# Mutations at the interface of a minibinder against a DUF5615 protein

The starting design was a helical minibinder of 93 residues that rested its first two helices against a DUF5615 domain-containing protein from Actinomycetota. All structures and effects on binding were predicted by computer, and none was measured.

Target sequence: MRFLIDEMFPPVACVRLGELGHDAVHVRDRGVEACPDQDVAAVAAREGRVLVTENVKDFAAERDLVVVCVLKSRLPAQGMGPHLADLLDGWASANSQPYVGLHWPKTSG

Starting binder sequence: SEVLKIKVENMYKEAKNGIGKEDLKSMLRVYGDAFKGNKLFQKAVKLMMEIADSSLKGVEKILYAFLRYLNGKISERTFLRIARRIVEKYKNQ

The two are predicted to dock like this:
Amino acid sequence: MRFLIDEMFPPVACVRLGELGHDAVHVRDRGVEACPDQDVAAVAAREGRVLVTENVKDFAAERDLVVVCVLKSRLPAQGMGPHLADLLDGWASANSQPYVGLHWPKTSG
Amino acid sequence: SEVLKIKVENMYKEAKNGIGKEDLKSMLRVYGDAFKGNKLFQKAVKLMMEIADSSLKGVEKILYAFLRYLNGKISERTFLRIARRIVEKYKNQ
Repeated sequence: MRFLIDEMFPPVACVRLGELGHDAVHVRDRGVEACPDQDVAAVAAREGRVLVTENVKDFAAERDLVVVCVLKSRLPAQGMGPHLADLLDGWASANSQPYVGLHWPKTSG
Repeated sequence: SEVLKIKVENMYKEAKNGIGKEDLKSMLRVYGDAFKGNKLFQKAVKLMMEIADSSLKGVEKILYAFLRYLNGKISERTFLRIARRIVEKYKNQ
């Protein structure tokens, strides 16, 4: 699956997602780190990527983007990147054609 | 509105798929804020939040009842009666 990982998550998540067979990029790698949400959304839409973020409130009315909400409190502080990647891999396996809108993946399963 | 109906359908799908407790509260806050201009939906979110810690099933049932309201199957008064009964049933489980 194609992902765009937001700034609150470590870029190493993209390395682990790549090892799992996904195409993941960080907002840093697209020059939209610390940019308005509309700029981040535009990159995700243009590149056909699922946006992964903790702050989904500004995307709640979005009509053309798949957004996955991951609360940092649901991830271990140590190894957050690899744990996020494993969570997203499991979610992608269960959601090969996710509906447009917001998703909250299970943290265990 | 059409947008709210679609989003409530999505919330129902997340609940049926077994959203976690903290994620459920996140979802309720996010959509509550996005549709703060809809008074009945605000009451629904408040009722669902009252049981979010105790019953995902109760939240699922309230979302289904709200969809029935949005589809014209039940009145606002009937929705609130059903939702309050669900809260009473699940609040202490």

On binder helix 1, Lys7 hydrogen-bonded to the backbone of target Ala60 and Glu62, while Asn10, Lys13 and Glu14 gathered around target Tyr99. Binder Glu14, the loop residue Ile19, and Asp23, Ser26, Met27 and Tyr31 of helix 2 surrounded target Trp104. Binder Asp23 also formed a salt bridge with target Arg74.

Each candidate was made from, and compared with, the best design so far, called the reference. Residues below belong to the binder unless assigned to the target.

## Asn10→Trp + Glu14→Tyr

This candidate scored far below the starting design. Both original helix 1 residues had hydrogen-bonded to target Tyr99, and Glu14 also to the backbone of target Trp104. Two bulky rings may have crowded this surface, but the candidate could not be placed reliably on the target.

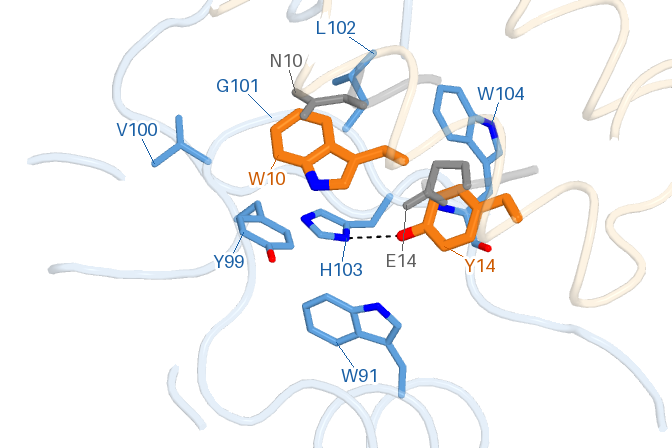
Asn10→Trp + Glu14→Tyr near target Tyr99, His103 and Trp104, with old side chains in gray, new ones in orange and target residues in blue. Here and below, any dashes link polar atoms that lie close in one sampled model; some don't hold up in repeat predictions, and the text doesn't count them.

## Ile6→His + Tyr31→Phe

The pair scored above the reference and was carried forward. On helix 1, Ile6 had made no steady contact, and His6 only grazed target Val100. Phe31 kept its packing against target Leu102 and Trp104, while Asn10 moved its hydrogen bond from target Tyr99 to the target Leu102 backbone. Removing the hydroxyl at position 31 plausibly suited its nonpolar neighbours, although neither mutation was tested alone.

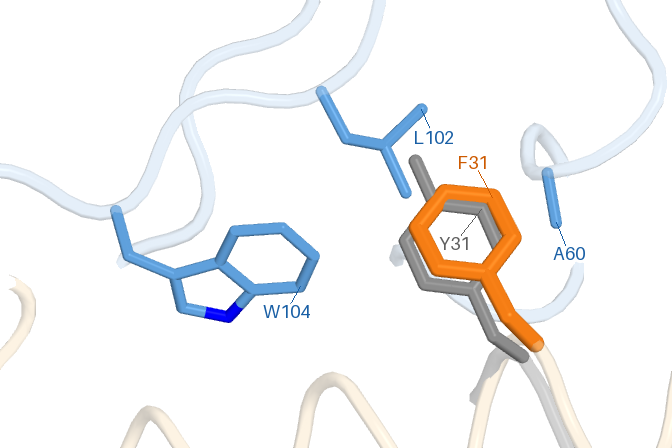
Tyr31→Phe beside target Ala60, Leu102 and Trp104.

## Ser26→Glu + Lys57→Glu

Scoring above the reference, this candidate replaced it. Ser26 had brushed target Trp104, and Glu26 lightly touched both that residue and target Val56. Binder position 57, on helix 4, had no steady contact before or after. The contacts did not explain the gain.

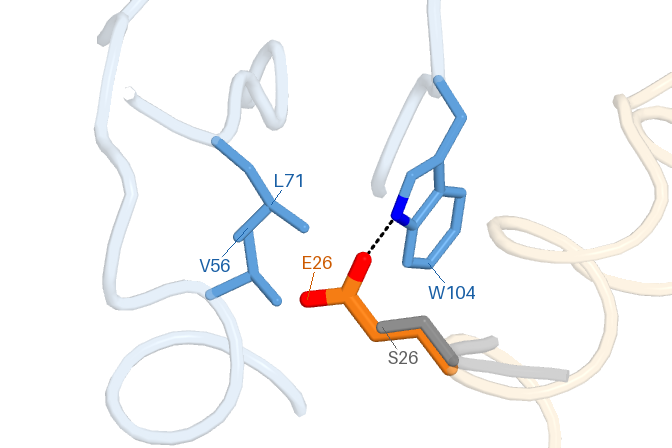
Ser26→Glu with target Val56, Leu71 and Trp104.

## Val30→Ile + Arg77→Glu

These mutations scored below the reference and were dropped. On helix 2, the larger Ile30 reached target Val56 as well as Lys57, but binder Lys7 lost its packing against target Ala61. Position 77, on helix 5, stayed outside the interface, and the source of the decline was unclear.

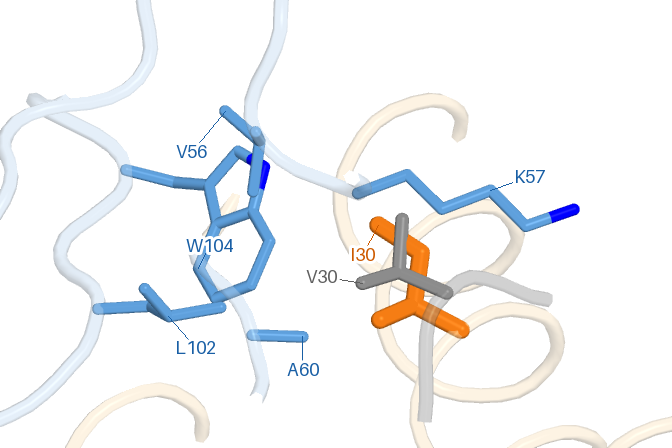
Val30→Ile near target Val56, Lys57 and Ala60.

## Val3→Glu + Phe31→Gln

The candidate fell far below the reference. Val3, on helix 1, had rested against target Arg63, and Phe31 against target Ala60, Leu102 and Trp104. No dependable binding arrangement was predicted, possibly because two nonpolar contact residues had become polar.

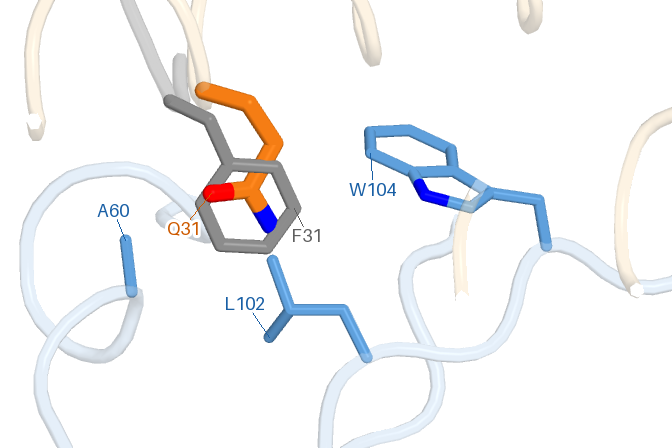
Phe31→Gln with target Ala60, Leu102 and Trp104.

## Lys13→Leu + Phe31→Tyr

This combination scored far below the reference. Leu13 lay against target Tyr99 as lysine had, whereas the restored Tyr31 kept target Ala60 and Leu102 but lost Trp104. The result was consistent with a preference for phenylalanine, though removing the charge at position 13 could also have mattered.

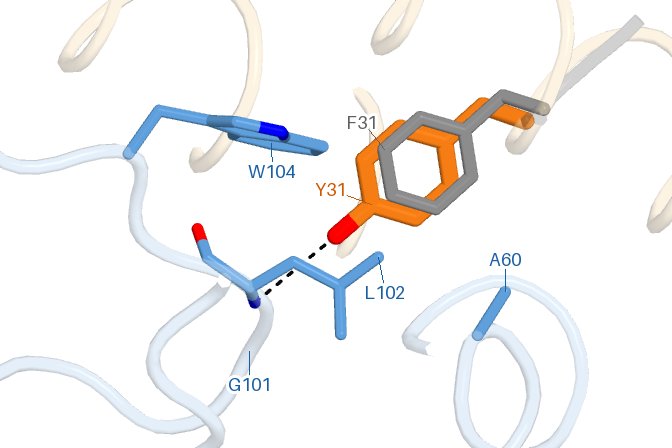
Phe31→Tyr among target Ala60, Leu102 and Trp104.

## Glu14→Val + Ala34→Glu

Together these scored far above the reference, and both were kept. Val14 gave up the glutamate's hydrogen bonds and packed against target Leu102, His103 and Trp104, a stretch that probably suited a compact hydrophobic side chain. On helix 2, Ala34 had scarcely reached target Ala60, whereas Glu34 lay against the oppositely charged target Lys57. His6 also took over the hydrogen bonds from Lys7 to the backbone of target Ala60 and Glu62. The gain could not be assigned to one mutation.

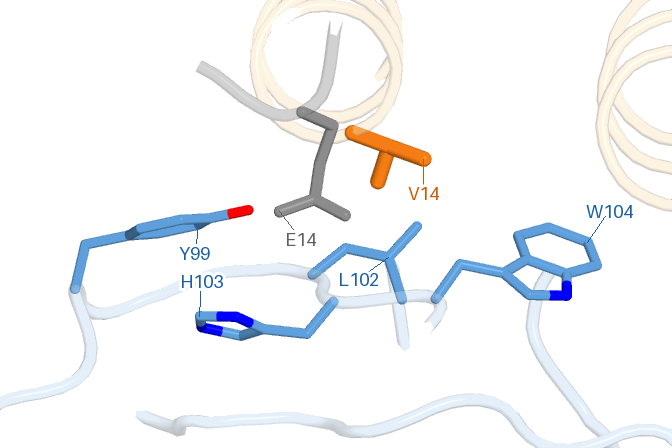
Glu14→Val beside target Tyr99, Leu102, His103 and Trp104.

## Lys7→Arg + Glu34→Arg

The double arginine candidate scored below the reference. Arg7 hydrogen-bonded to the target backbone at Ala60 instead of Lys57, and His6 lost its bonds to target Ala60, Glu62 and Arg63. Arg34 still lay against target Lys57, now with a like charge. These changes may have outweighed a new salt bridge from Asp33 to that lysine.

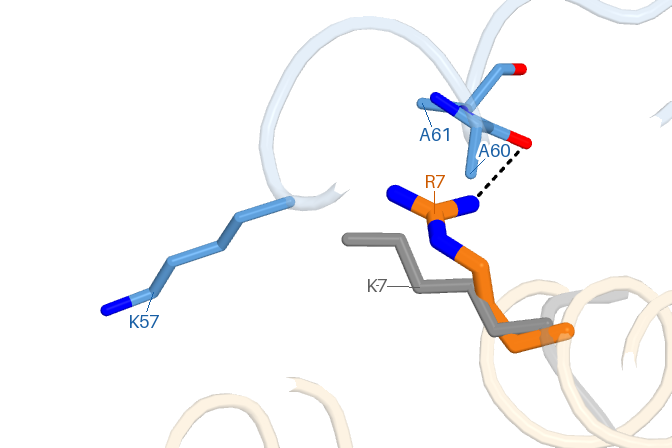
Lys7→Arg near target Lys57, Ala60 and Ala61.

## Glu22→Arg + Val30→Leu

This pair scored about level with the reference, which was retained. On helix 2, Glu22 had only skimmed target Arg74; Arg22 packed against it, with charge repulsion perhaps offsetting the added contact. Leu30, like valine, rested against target Lys57.

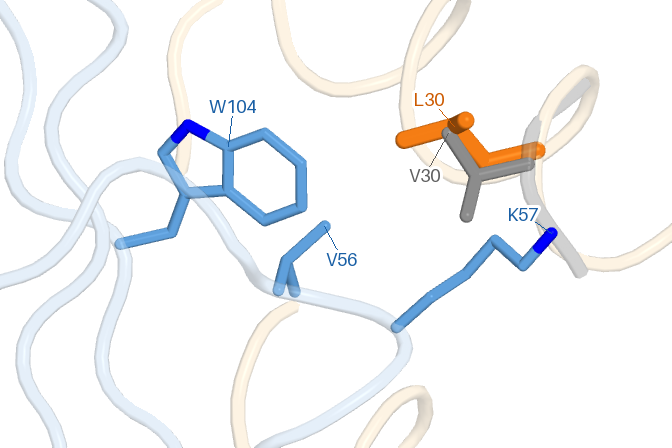
Val30→Leu with target Val56, Lys57 and Trp104.

## Gly20→Lys + Asp23→Tyr

The result was far below the reference. Gly20, in the loop, had made marginal contact with target Lys106, while Asp23 had paired with target Arg74 and hydrogen-bonded to target Trp104. The candidate's placement was uncertain. Tyrosine could not have supplied the salt bridge, and replacing glycine may also have strained the loop.

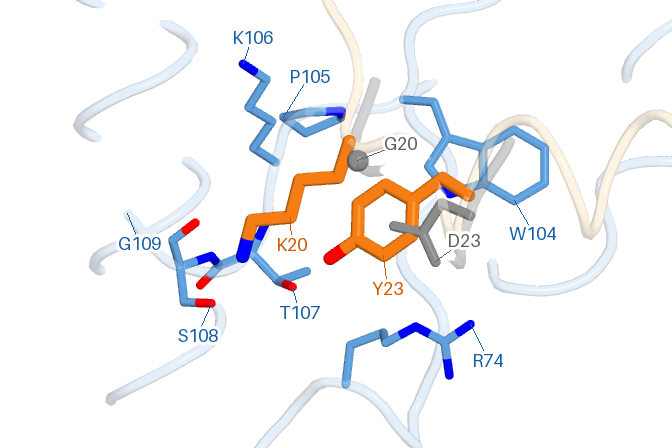
Gly20→Lys + Asp23→Tyr overlaid on the reference's pose, near target Arg74, Trp104 and Lys106.

## Val30→Ile + Phe66→Tyr

This candidate scored above the reference and took its place. Ile30 again added target Val56 to the existing contact with target Lys57, while position 66, on helix 4, remained outside the interface. The extra packing may have helped. If so, the earlier decline with Ile30 reflected its partner, Arg77→Glu, or the different reference at that stage.

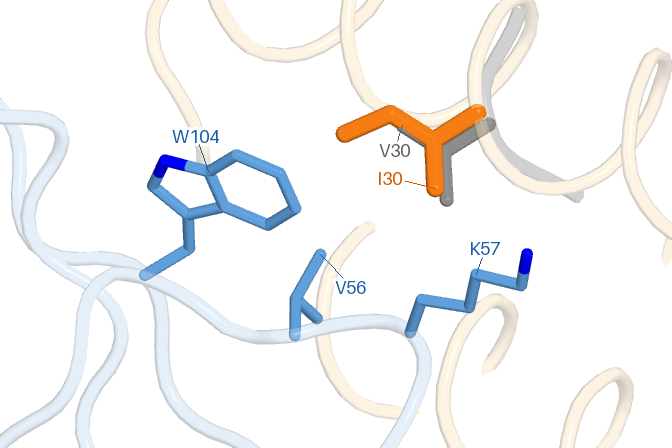
Val30→Ile beside target Val56, Lys57 and Trp104.

## Val14→Glu + Asn17→Gly

These mutations put the candidate far below the reference. Glu14 recovered its hydrogen bonds but lost contact with target Leu102, and Gly17 exchanged packing against target Tyr99 for a backbone hydrogen bond to target Lys106. The binder shifted, and His6 lost its bonds to target Glu62 and Arg63. This supported valine at position 14, although glycine could also have loosened helix 1.

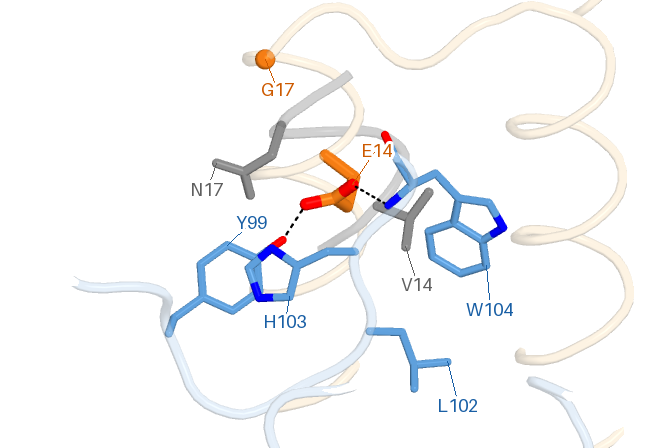
Val14→Glu + Asn17→Gly near target Tyr99, Leu102, His103 and Trp104.

## His6→Ile + Phe31→Gln

The pair scored far below the reference. Ile6 still touched target Ala61 and Arg63, but its side chain could not reproduce the histidine's hydrogen bonds. Phe31 had covered target Val56, Lys57 and Ala60, whereas Gln31 hardly reached the alanine. A new salt bridge between Glu2 and target Arg63 apparently did not compensate.

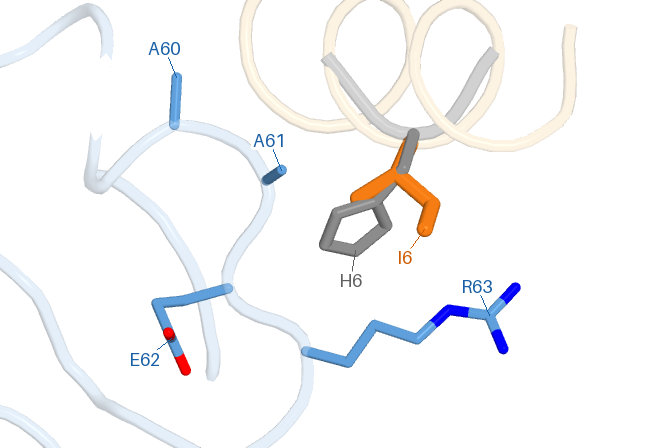
His6→Ile with target Ala61, Glu62 and Arg63.

## Glu2→Trp + Lys7→Trp

With two new tryptophans, the candidate scored below the reference. On helix 1, Trp2 packed against target Arg63, which Glu2 had only brushed. Trp7 lay against target Lys57 and Ala60 but lacked the hydrogen bond that Lys7 had made to the target backbone. His6, Lys13 and Asn17 also lost contacts, suggesting that the added bulk disturbed the seating of the helix.

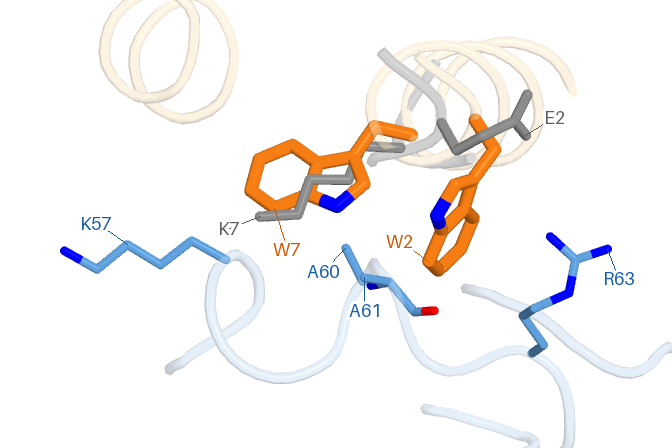
Glu2→Trp + Lys7→Trp near target Lys57, Ala60, Ala61 and Arg63.

## Ile19→Val + Glu34→Ile

This candidate came in far below the reference. Val19 still met target Trp104, and Ile34 target Lys57, but His6 lost its packing against target Ala61 and its bond to target Arg63. Thinner cover over the tryptophan or the missing negative charge may have contributed, though the direct contacts did not explain so large a drop.

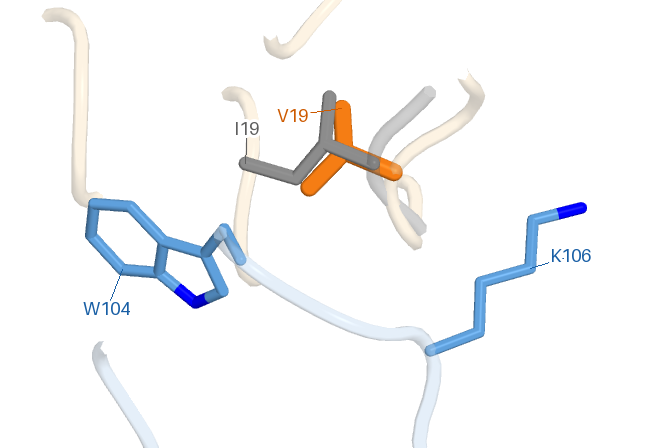
Ile19→Val beside target Trp104 and Lys106.

## Glu2→Ile + His6→Tyr

The candidate scored about the same as the reference and was not adopted. Ile2 lost the glutamate's faint contact with target Arg63. Tyr6 packed against target Ala61 and Arg63 without the histidine's hydrogen bonds, suggesting that ring packing could substitute for them.

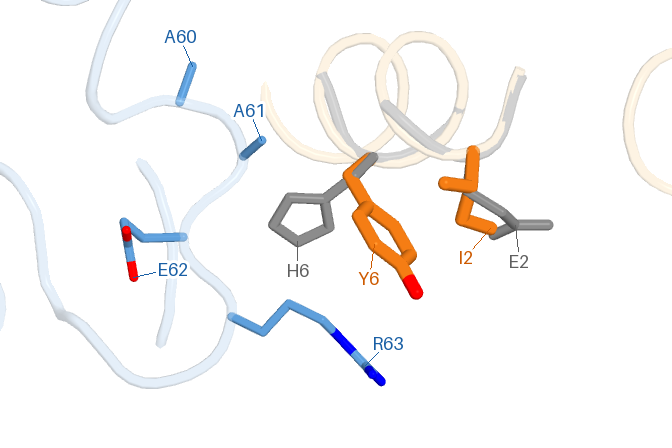
Glu2→Ile + His6→Tyr with target Ala61, Glu62 and Arg63.

## The final design and what the predictions favored

The best design carried Ile6→His + Glu14→Val + Ser26→Glu + Val30→Ile + Tyr31→Phe + Ala34→Glu + Lys57→Glu + Phe66→Tyr. It scored far above the starting design, and its interface was predicted with confidence.

Final binder sequence: SEVLKHKVENMYKVAKNGIGKEDLKEMLRIFGDEFKGNKLFQKAVKLMMEIADSSLEGVEKILYAYLRYLNGKISERTFLRIARRIVEKYKNQ

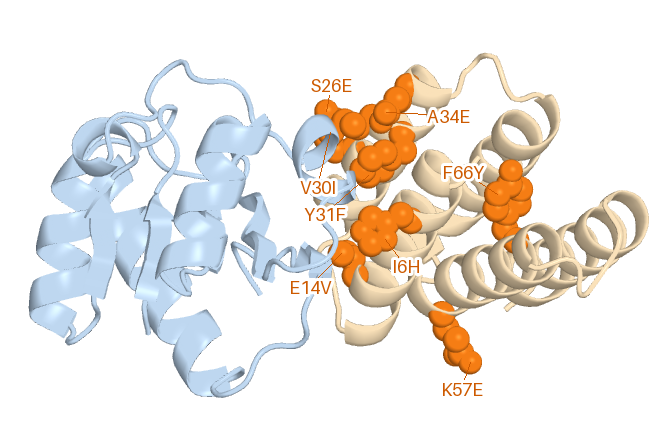
The final complex, with the target in pale blue, the binder in pale orange and side chains that differ from the start as orange spheres.

The predictions favored hydrophobic cover for target Trp104, supplied by Val14, Ile19 and Met27, alongside Ile30 and Phe31 against the target helix bearing Val56 and Lys57. Acidic residues met the target's positive charges, Asp23 at target Arg74 and Glu34 at target Lys57. Along helix 1, His6, Lys7, Asn10 and Lys13 hydrogen-bonded to the target backbone, although position 6 also accepted tyrosine.

Because mutations came in pairs, these preferences remained inferences, best supported for a small hydrophobic residue at position 14 and phenylalanine at 31. The predictions disfavored candidates with glutamine or tyrosine at 31, glutamate at 14, bulky rings at 7, 10 or 14, or loss of the acid at 23 or 34.